# Nanobody substitutions against a ParB/Sulfiredoxin domain-containing protein

An aspartate on a β-strand brought a negative charge to the middle of this binding site, alongside a leucine, an isoleucine and a proline-rich loop. The target was a ParB/Sulfiredoxin domain-containing protein from Eubacteriales, possibly just one domain of it, and the binder was a nanobody. All structures and outcomes below came from computational prediction, so real binding could differ.

Target sequence: MILKELPIKELRPNNFYINKDKLEKIRKIYNEDKNPVFPPVLVGVINGEYALIDGHSRTMAAFENGKEFISAQIHPIEEVPGPTKLYLTIHNKSKEMGLESIESLNDRIIPNFEHEILWVNYCDKLLKELQ

Starting nanobody: QVQLVESGGGLVQAGGSLRLSCAASERNSKIAAMGWFRQAPGKEREFVAAISWGGGSTDYADSVKGRFTISRDNNKNTISLQMNSLKPEDTAVYYCAAQPLGDLSESPEKWDHWGQGTQVTVSS

In silico complex, binder last:
């Protein structure tokens, strides 16, 4: 595991959406403190690229507040807990969709209810198909 | 298969504190989130708190926010729930849960693995 500051623009999304309700909680923290301290985001390395596995809301809020870098914990993708085949599949699909960085998700911020249907249920279905 | 074992339940007076722990019986690289649910007599199982692997993402039910703190030991597959300022309404069986995805769903049906539960009783 490697801890370092990574350029936000180099973090490829591994999620097609951002949960608006979770993002709003982080936005409120930034309204009160422009330099909040958060745990590092979780990054998996896929074919030499940084895939953002956990921390899309933190990364979006940091980007919105003018940050160029974010604290990350970096792992080979096979060492990241969770279903590796799903992460790899989402990585490829996001590239096909043109989702290159967190900025690509600006128009994909959706309420928790829609996030459950469009993302969580989608991932559950896809995971079953990959097994 | 992941097996989850809760500990730390018991009887406490209102205003008191308890700390619950949950340990996974195996290391399983397929588990990206762990959390706590509770069920009071005659009620449905409800979300309490959840935490991602690495501890970067947490979520809490509104009824416990500010009083309960979830934490995760990165190397032990163990989570804890520090419960402060306990109220009689917190009386329930508390269940540890785990799921393969890192999205911290409040819906019990999204969680694949469950512990047997530990009783928390808060007396007036």
């Amino acid at each position: 595991m490697i801890l370092k500051e990574l350029p936000i623009k180099e973090l490829r999304p591994n999620n097609f959406y951002i949960n608006k309700d979770k993002l709003e909680k982080i936005r409120k923290i930034y309204n009160e403190d422009k330099n909040p301290v958060f745990p590092p985001v979780l990054v998996g390395v896929i074919n030499g690229e940084y895939a953002l596995i956990d921390g899309h809301s933190r990364t979006m809020a940091a980007f919105e507040n003018g940050k160029e870098f974010i604290s990350a914990q970096i792992h080979p993708i096979e060492e990241v807990p969770g279903p590796t085949k799903l992460y790899l599949t989402i990585h490829n699909k996001s590239k096909e969709m043109g989702l290159e960085s967190i900025e690509s998700l600006n128009d994909r911020i959706i309420p928790n209810f829609e996030h459950e249907i469009l993302w969580v249920n989608y991932c559950d279905k896809l995971l079953k198909e990959l097994q | 298969q992941v097996q989850l074992v809760e500990s730390g339940g018991g009887l406490v007076q209102a205003g008191g504190s308890l700390r619950l722990s949950c340990a996974a019986s195996e290391r399983n690289s397929k588990i990206a989130a762990m959390g706590w649910f509770r069920q009071a007599p005659g009620k449905e199982r409800e979300f309490v708190a959840a935490i991602s692997w690495g501890g970067g993402s947490t979520d809490y039910a509104d009824s416990v926010k500010g009083r309960f703190t979830i934490s995760r030991d990165n190397n032990k597959n163990t989570i804890s729930l520090q419960m402060n300022s306990l109220k009689p309404e917190d009386t329930a069986v508390y269940y540890c849960a785990a799921q393969p995805l890192g999205d911290l769903s409040e819906s019990p049906e999204k969680w694949d693995h469950w512990g047997q539960g530990t009783q928390v009783t808060v007396s007036s």

Numbering runs sequentially along each chain and follows no antibody scheme. Every substitution was made in the nanobody, on the best design so far, here called the current lead.

In the starting model, CDR2 hydrogen bonded to that aspartate, target D54, and to target R58, while its W53 rested on target L42, H75 and P81. Nanobody D59 formed a salt bridge with target K25, although framework K65 placed a like charge nearby. CDR3 lay against the target's helical residues from E116 to L127, and CDR1 met the loop at target G82.

## Trial 1: S29T and K30I

S29T with K30I, both in CDR1, scored far below the starting design. Nanobody S29 had shared a backbone-to-backbone hydrogen bond with target G82, which K30 only grazed. The variant could not be placed on the target with confidence. Two adjacent β-branched residues may have strained the loop, but neither was tested alone, and both were dropped.

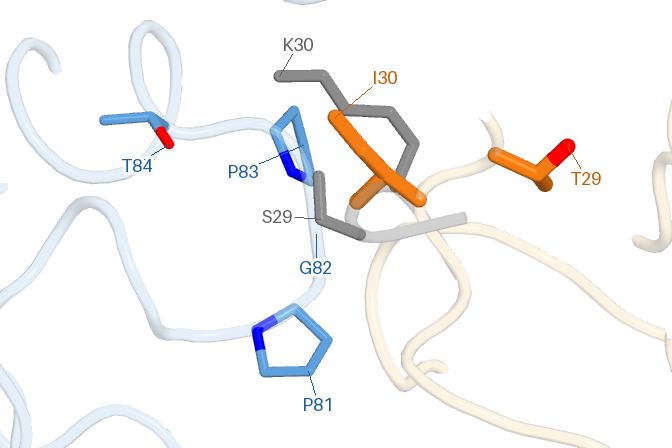
S29T and K30I near target P81, G82, P83 and T84, with the variant overlaid on the earlier pose, old side chains in gray, new ones in orange and target residues in blue. These views use one predicted model apiece and draw its polar contacts as dashes; the text counts only contacts that most of the models share.

## Trial 2: L101R and L104F

The CDR3 pair L101R and L104F was predicted to be neutral. Nanobody L101 had packed against target P83 and C123, whereas the arginine formed a salt bridge with target D124. F104, like the leucine before it, only brushed target K22.

Elsewhere, nanobody G54 gained a backbone hydrogen bond to target Q73. Nanobody D103 gained a hydrogen bond to target N15 and shifted its packing from target V120 to W119. The new polar contacts may simply have offset the lost hydrophobic ones, and the starting design remained the current lead.

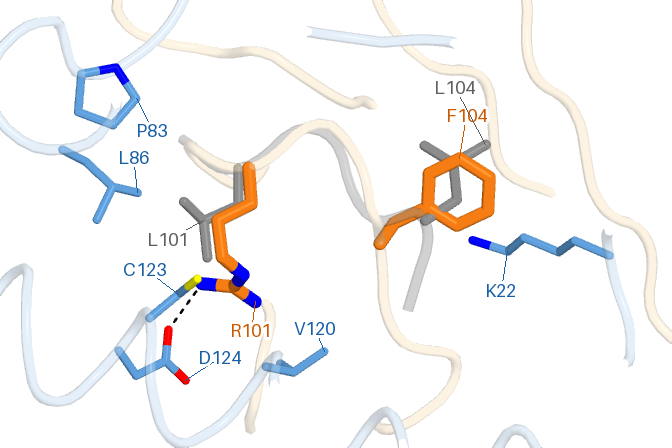
L101R and L104F with target K22, P83, L86, V120, C123 and D124.

## Trial 3: L104F and S107N

L104F, this time with S107N in CDR3, was superior by the score. Nanobody F104 now made a backbone hydrogen bond to target K22, while position 107 stayed at the fringe of target E116. Nanobody D103 gave up its packing on target V120 but gained a salt bridge to K22 and hydrogen bonds to N15 and H115.

Since the new bonds came from backbone and from an unchanged neighbor, the pair probably helped by reseating the loop. Neither substitution could be credited alone, and both entered the current lead.

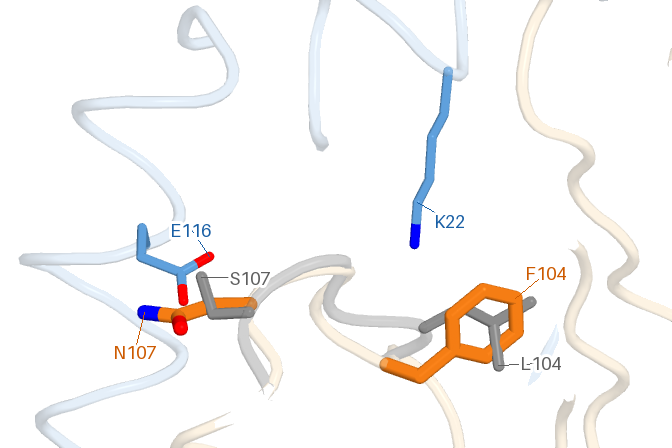
L104F and S107N beside target K22 and E116.

## Trial 4: K30R and S52D

K30R in CDR1 with S52D in CDR2 was predicted to be severely damaging. Nanobody K30 had only skimmed target G82 and P83, but S52 had hydrogen bonded to target D54. No reliable pose emerged for the variant. Placing one carboxylate against another was a plausible cause, although K30R could have contributed. The pair was discarded.

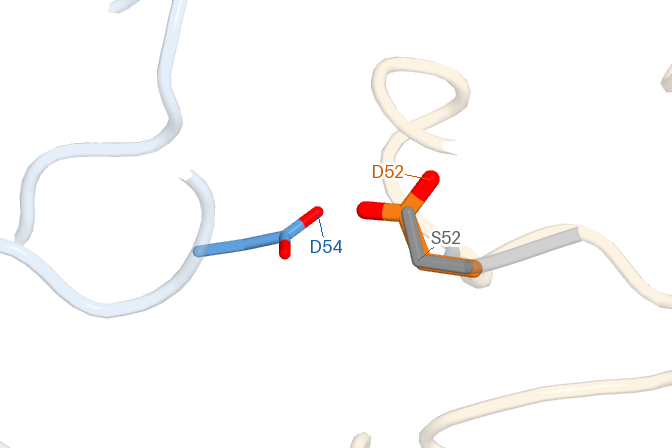
S52D beside target D54, with the variant overlaid on the earlier pose.

## Trial 5: W53L

W53L in CDR2 was predicted to be tolerated, with no clear gain. The tryptophan had covered target L42, H75 and P81, and the smaller leucine kept only P81. Meanwhile, nanobody I31 gained a backbone-to-backbone hydrogen bond with target G82, and L101 packed against target V120. These gains may have compensated, so the large ring appeared dispensable. The current lead nevertheless kept W53.

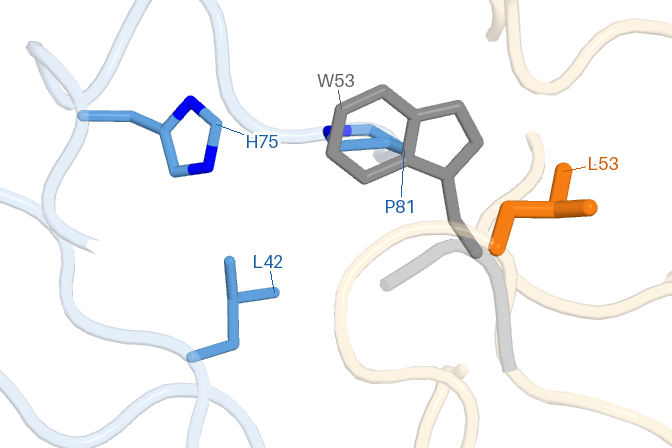
W53L with target L42, H75 and P81.

## Trial 6: S57A and K110G

Combining S57A in CDR2 with K110G in CDR3 gave a design far inferior by the score. Nanobody S57 had hydrogen bonded to target D54 and R58. K110 had laid its aliphatic stem on target V120, hydrogen bonded to N121 and formed a salt bridge with D124.

The variant's placement was uncertain. Removing a hydroxyl from one polar patch and a whole side chain from another could each have been costly, and neither change was kept.

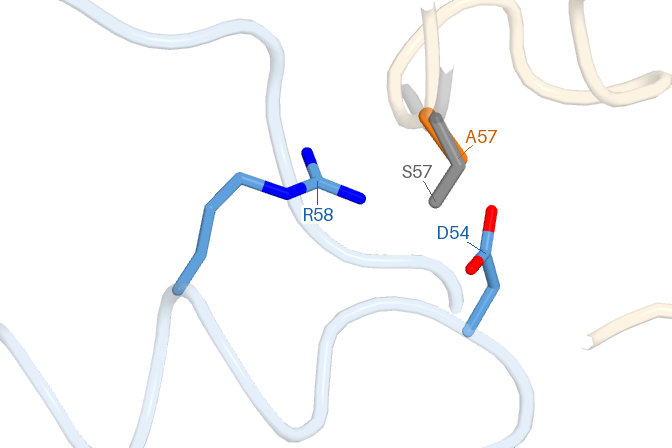
S57A next to target D54 and R58.

## Trial 7: G55L and P100F

G55L in CDR2 and P100F in CDR3 together were predicted to be strongly deleterious. Nanobody G55 had made only slight contact with target P39, and P100 had packed against target L127. The prediction gave no trustworthy complex. Glycine permits unusual backbone angles and proline restricts them, so either replacement might have reshaped its loop as well as adding bulk. The current lead was unchanged.

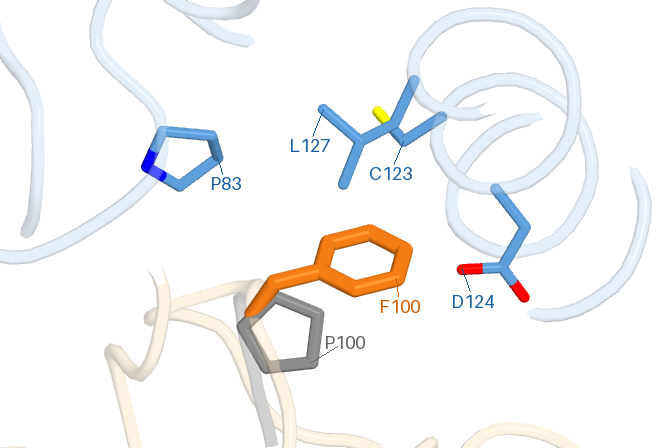
P100F among target P83, C123, D124 and L127.

## Trial 8: K30P and G55I

K30P in CDR1 with G55I in CDR2 scored far below the current lead. The original residues had only light contacts, K30 with target G82 and P83, and G55 with target P39. Again the binding mode was unresolved, and the pair was set aside.

Every replacement at these positions had accompanied a large drop, which might reflect a role in loop shape. Each came with a second substitution, however, so the cause stayed open.

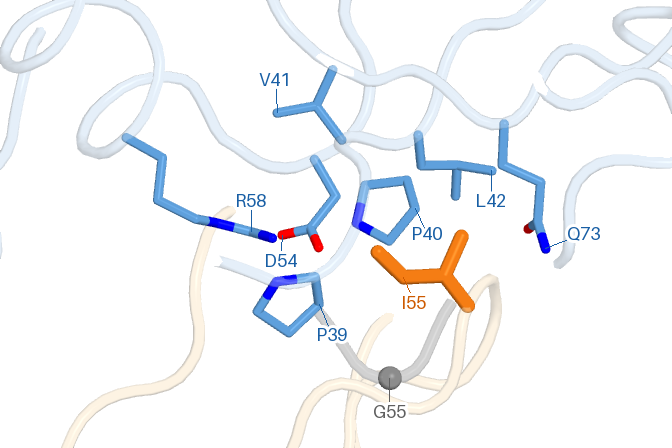
G55I amid target P39, P40, V41, L42, D54, R58 and Q73.

## Trial 9: D103G and K110R

The CDR3 substitutions D103G and K110R were predicted to be highly damaging. Nanobody G103 had no stable contact, losing the aspartate's bonds to target K22, N15 and H115. R110 preserved the lysine's contacts with target V120, N121 and D124 and added a salt bridge to E116.

The contacts therefore pointed toward D103G, which may also have loosened the loop, though the pairing prevented a firm assignment. Neither was carried forward.

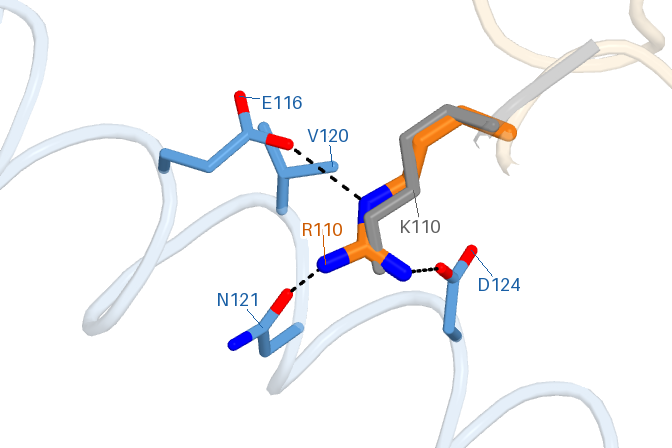
K110R with target E116, V120, N121 and D124.

## Trial 10: G102Y

G102Y in CDR3 was predicted to be beneficial. The glycine had scarcely reached target D54. The tyrosine packed against target L42, I53, D54, V80, P81 and Y87, and hydrogen bonded to the backbone of P81. Its neighbors gained packing too: nanobody P100 on target P83, L101 on V120 and D103 on H115.

The ring seemed to fill a largely hydrophobic pocket that glycine had left empty, with a backbone partner available for its polar group. As a lone substitution, G102Y could take the credit, and it joined the current lead.

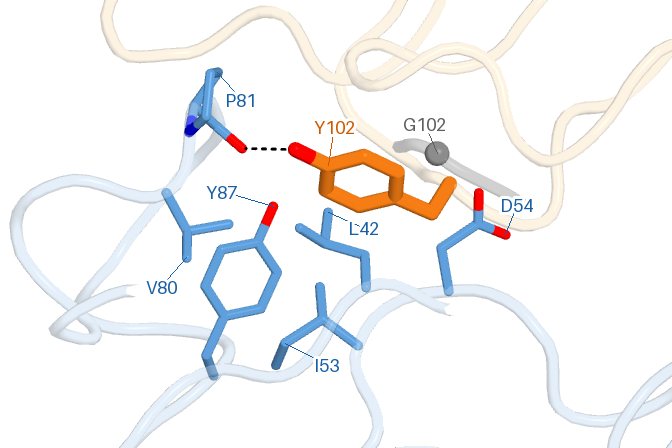
G102Y surrounded by target L42, I53, D54, V80, P81 and Y87.

## Trial 11: D103S and F104L

D103S with the reversion F104L scored about level with the current lead. Nanobody S103 made a backbone hydrogen bond to target K22 in place of the aspartate's contacts with K22, N15 and H115. L104 lost the phenylalanine's backbone bond to K22. Packing also disappeared between nanobody L101 and target V120, and between Y102 and target P81.

The contacts did not explain why so many losses cost so little. With Y102 present, at least, neither D103 nor F104 appeared essential, though both were retained.

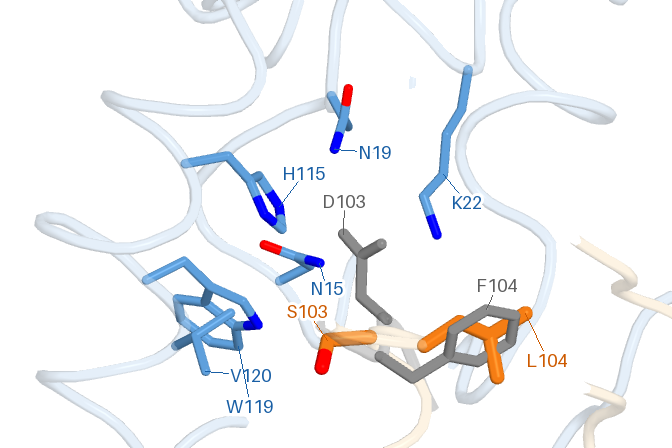
D103S and F104L near target N15, N19, K22, H115, W119 and V120.

## Trial 12: N28T and Q99S

N28T in CDR1 with Q99S in CDR3 was predicted to be advantageous. Neither position contacted the target consistently, before or after, so the interface offered no explanation. An effect on the nanobody's own loop conformations was possible. Both substitutions passed into the current lead.

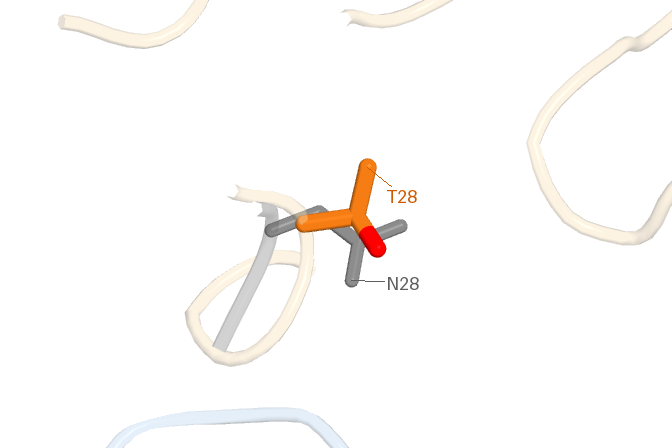
N28T, with no target residue close enough to be drawn.

## Trial 13: K110E

K110E in CDR3 was far inferior by the score. In the current lead, the lysine packed against target V120 and hydrogen bonded to N121, although its salt bridge to D124 was no longer seen. With glutamate, no dependable pose was found.

Target E116 and D124 flanked this position, making charge repulsion a likely cause. That fitted the earlier variants, since arginine had kept these contacts and the glycine design had lost its pose. K110 stayed.

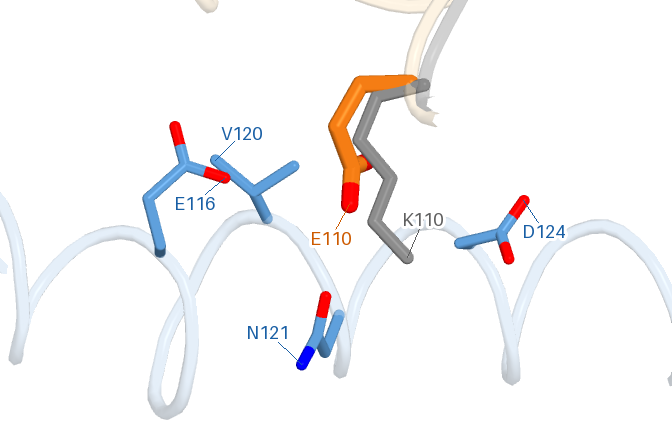
K110E near target E116, V120, N121 and D124, with the variant overlaid on the earlier pose.

## Trial 14: S29N and G54P

S29N in CDR1 with G54P in CDR2 scored below the current lead. Nanobody N29 kept the backbone bond to target G82. Where the glycine had grazed target Q73, P54 packed against target L42 and P81, and nanobody D103 gained packing and a hydrogen bond with target W119.

However, hydrogen bonds were lost from nanobody G56 to target R58, D103 to H115 and F104 to K22. Proline may have distorted CDR2 and shifted the binder, though it was not tested alone. The pair was not adopted.

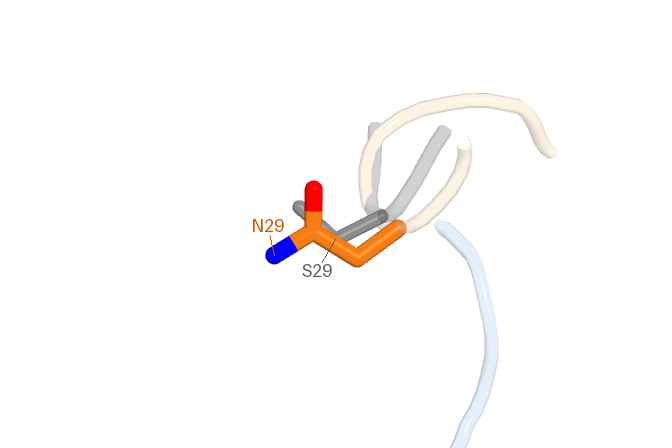
S29N, shown without any target residue in drawing range.

## Trial 15: S29F

S29F in CDR1 was predicted to be neutral. Nanobody F29 made the same backbone-to-backbone hydrogen bond with target G82 as serine had, and added nothing. A backbone contact can accommodate varied side chains, which suggested that size at position 29 had not caused the drops in trials 1 and 14. The current lead kept S29.

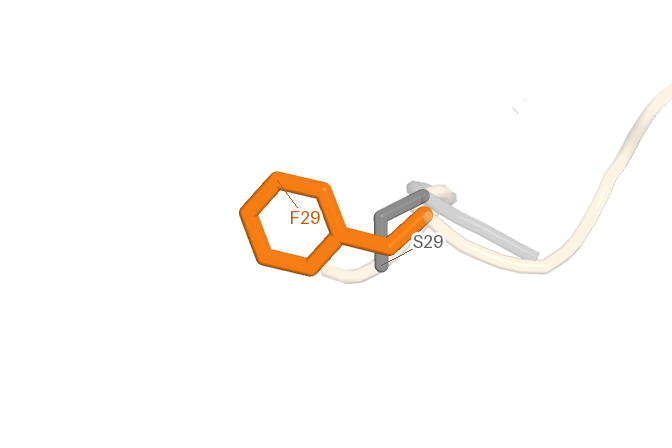
S29F, with no target residue near enough to appear.

## Trial 16: S52Y and S105N

S52Y in CDR2 with S105N in CDR3 was predicted to be strongly deleterious. Nanobody Y52 leaned on target D54 without the serine's hydrogen bond. S105 had hydrogen bonded to target E116 and packed against V120, but N105 hardly reached either. Nanobody P100 also lost its packing on target P83 and L127, as did L101 on V120.

Both serines apparently suited close approaches to acidic residues, and larger side chains may have displaced CDR3. Their separate effects were unknown, and neither substitution was kept.

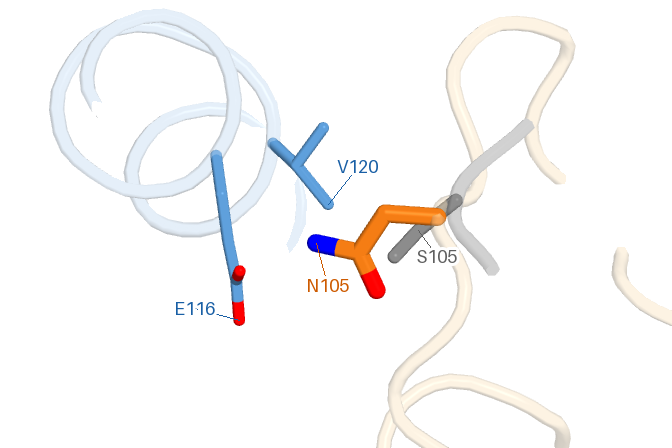
S105N beside target E116 and V120.

## The resulting design

The best design came from trial 12 and carried N28T, Q99S, G102Y, L104F and S107N. It scored far above the start, with a confidently predicted interface.

Final nanobody: QVQLVESGGGLVQAGGSLRLSCAASERTSKIAAMGWFRQAPGKEREFVAAISWGGGSTDYADSVKGRFTISRDNNKNTISLQMNSLKPEDTAVYYCAASPLYDFSENPEKWDHWGQGTQVTVSS

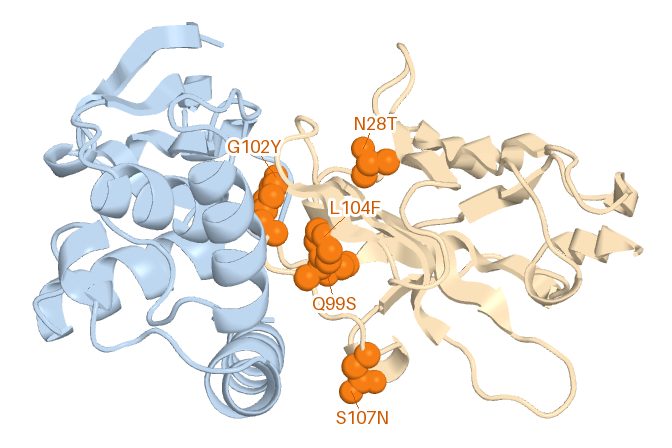
The final complex, with the target in pale blue, the nanobody in pale orange and the side chains that differ from the start as orange spheres.

## What this target wants from a binder

The predictions most clearly favored tyrosine at nanobody position 102, in the pocket formed by target L42, I53, D54, V80, P81 and Y87. They also favored a long, positively charged side chain at 110, lying over target V120 between E116 and D124.

Paired substitutions gave less certain support for small hydroxyl side chains at nanobody 52 and 57, facing target D54 and R58, and at 105, facing E116. The same caution applied to keeping P100 against target P83 and L127, glycines at 54 and 55, and K30. Nanobody positions 29, 53, 101 and 104 appeared more permissive, and 103 accepted serine in one pairing.

The main thing to avoid was negative charge at nanobody 110, and probably at 52, where it would face the target's own carboxylates. Glycine at 103 and added bulk at 52, 55, 100 or 105 were also suspect, and a new salt bridge or extra packing did not by itself ensure a better prediction.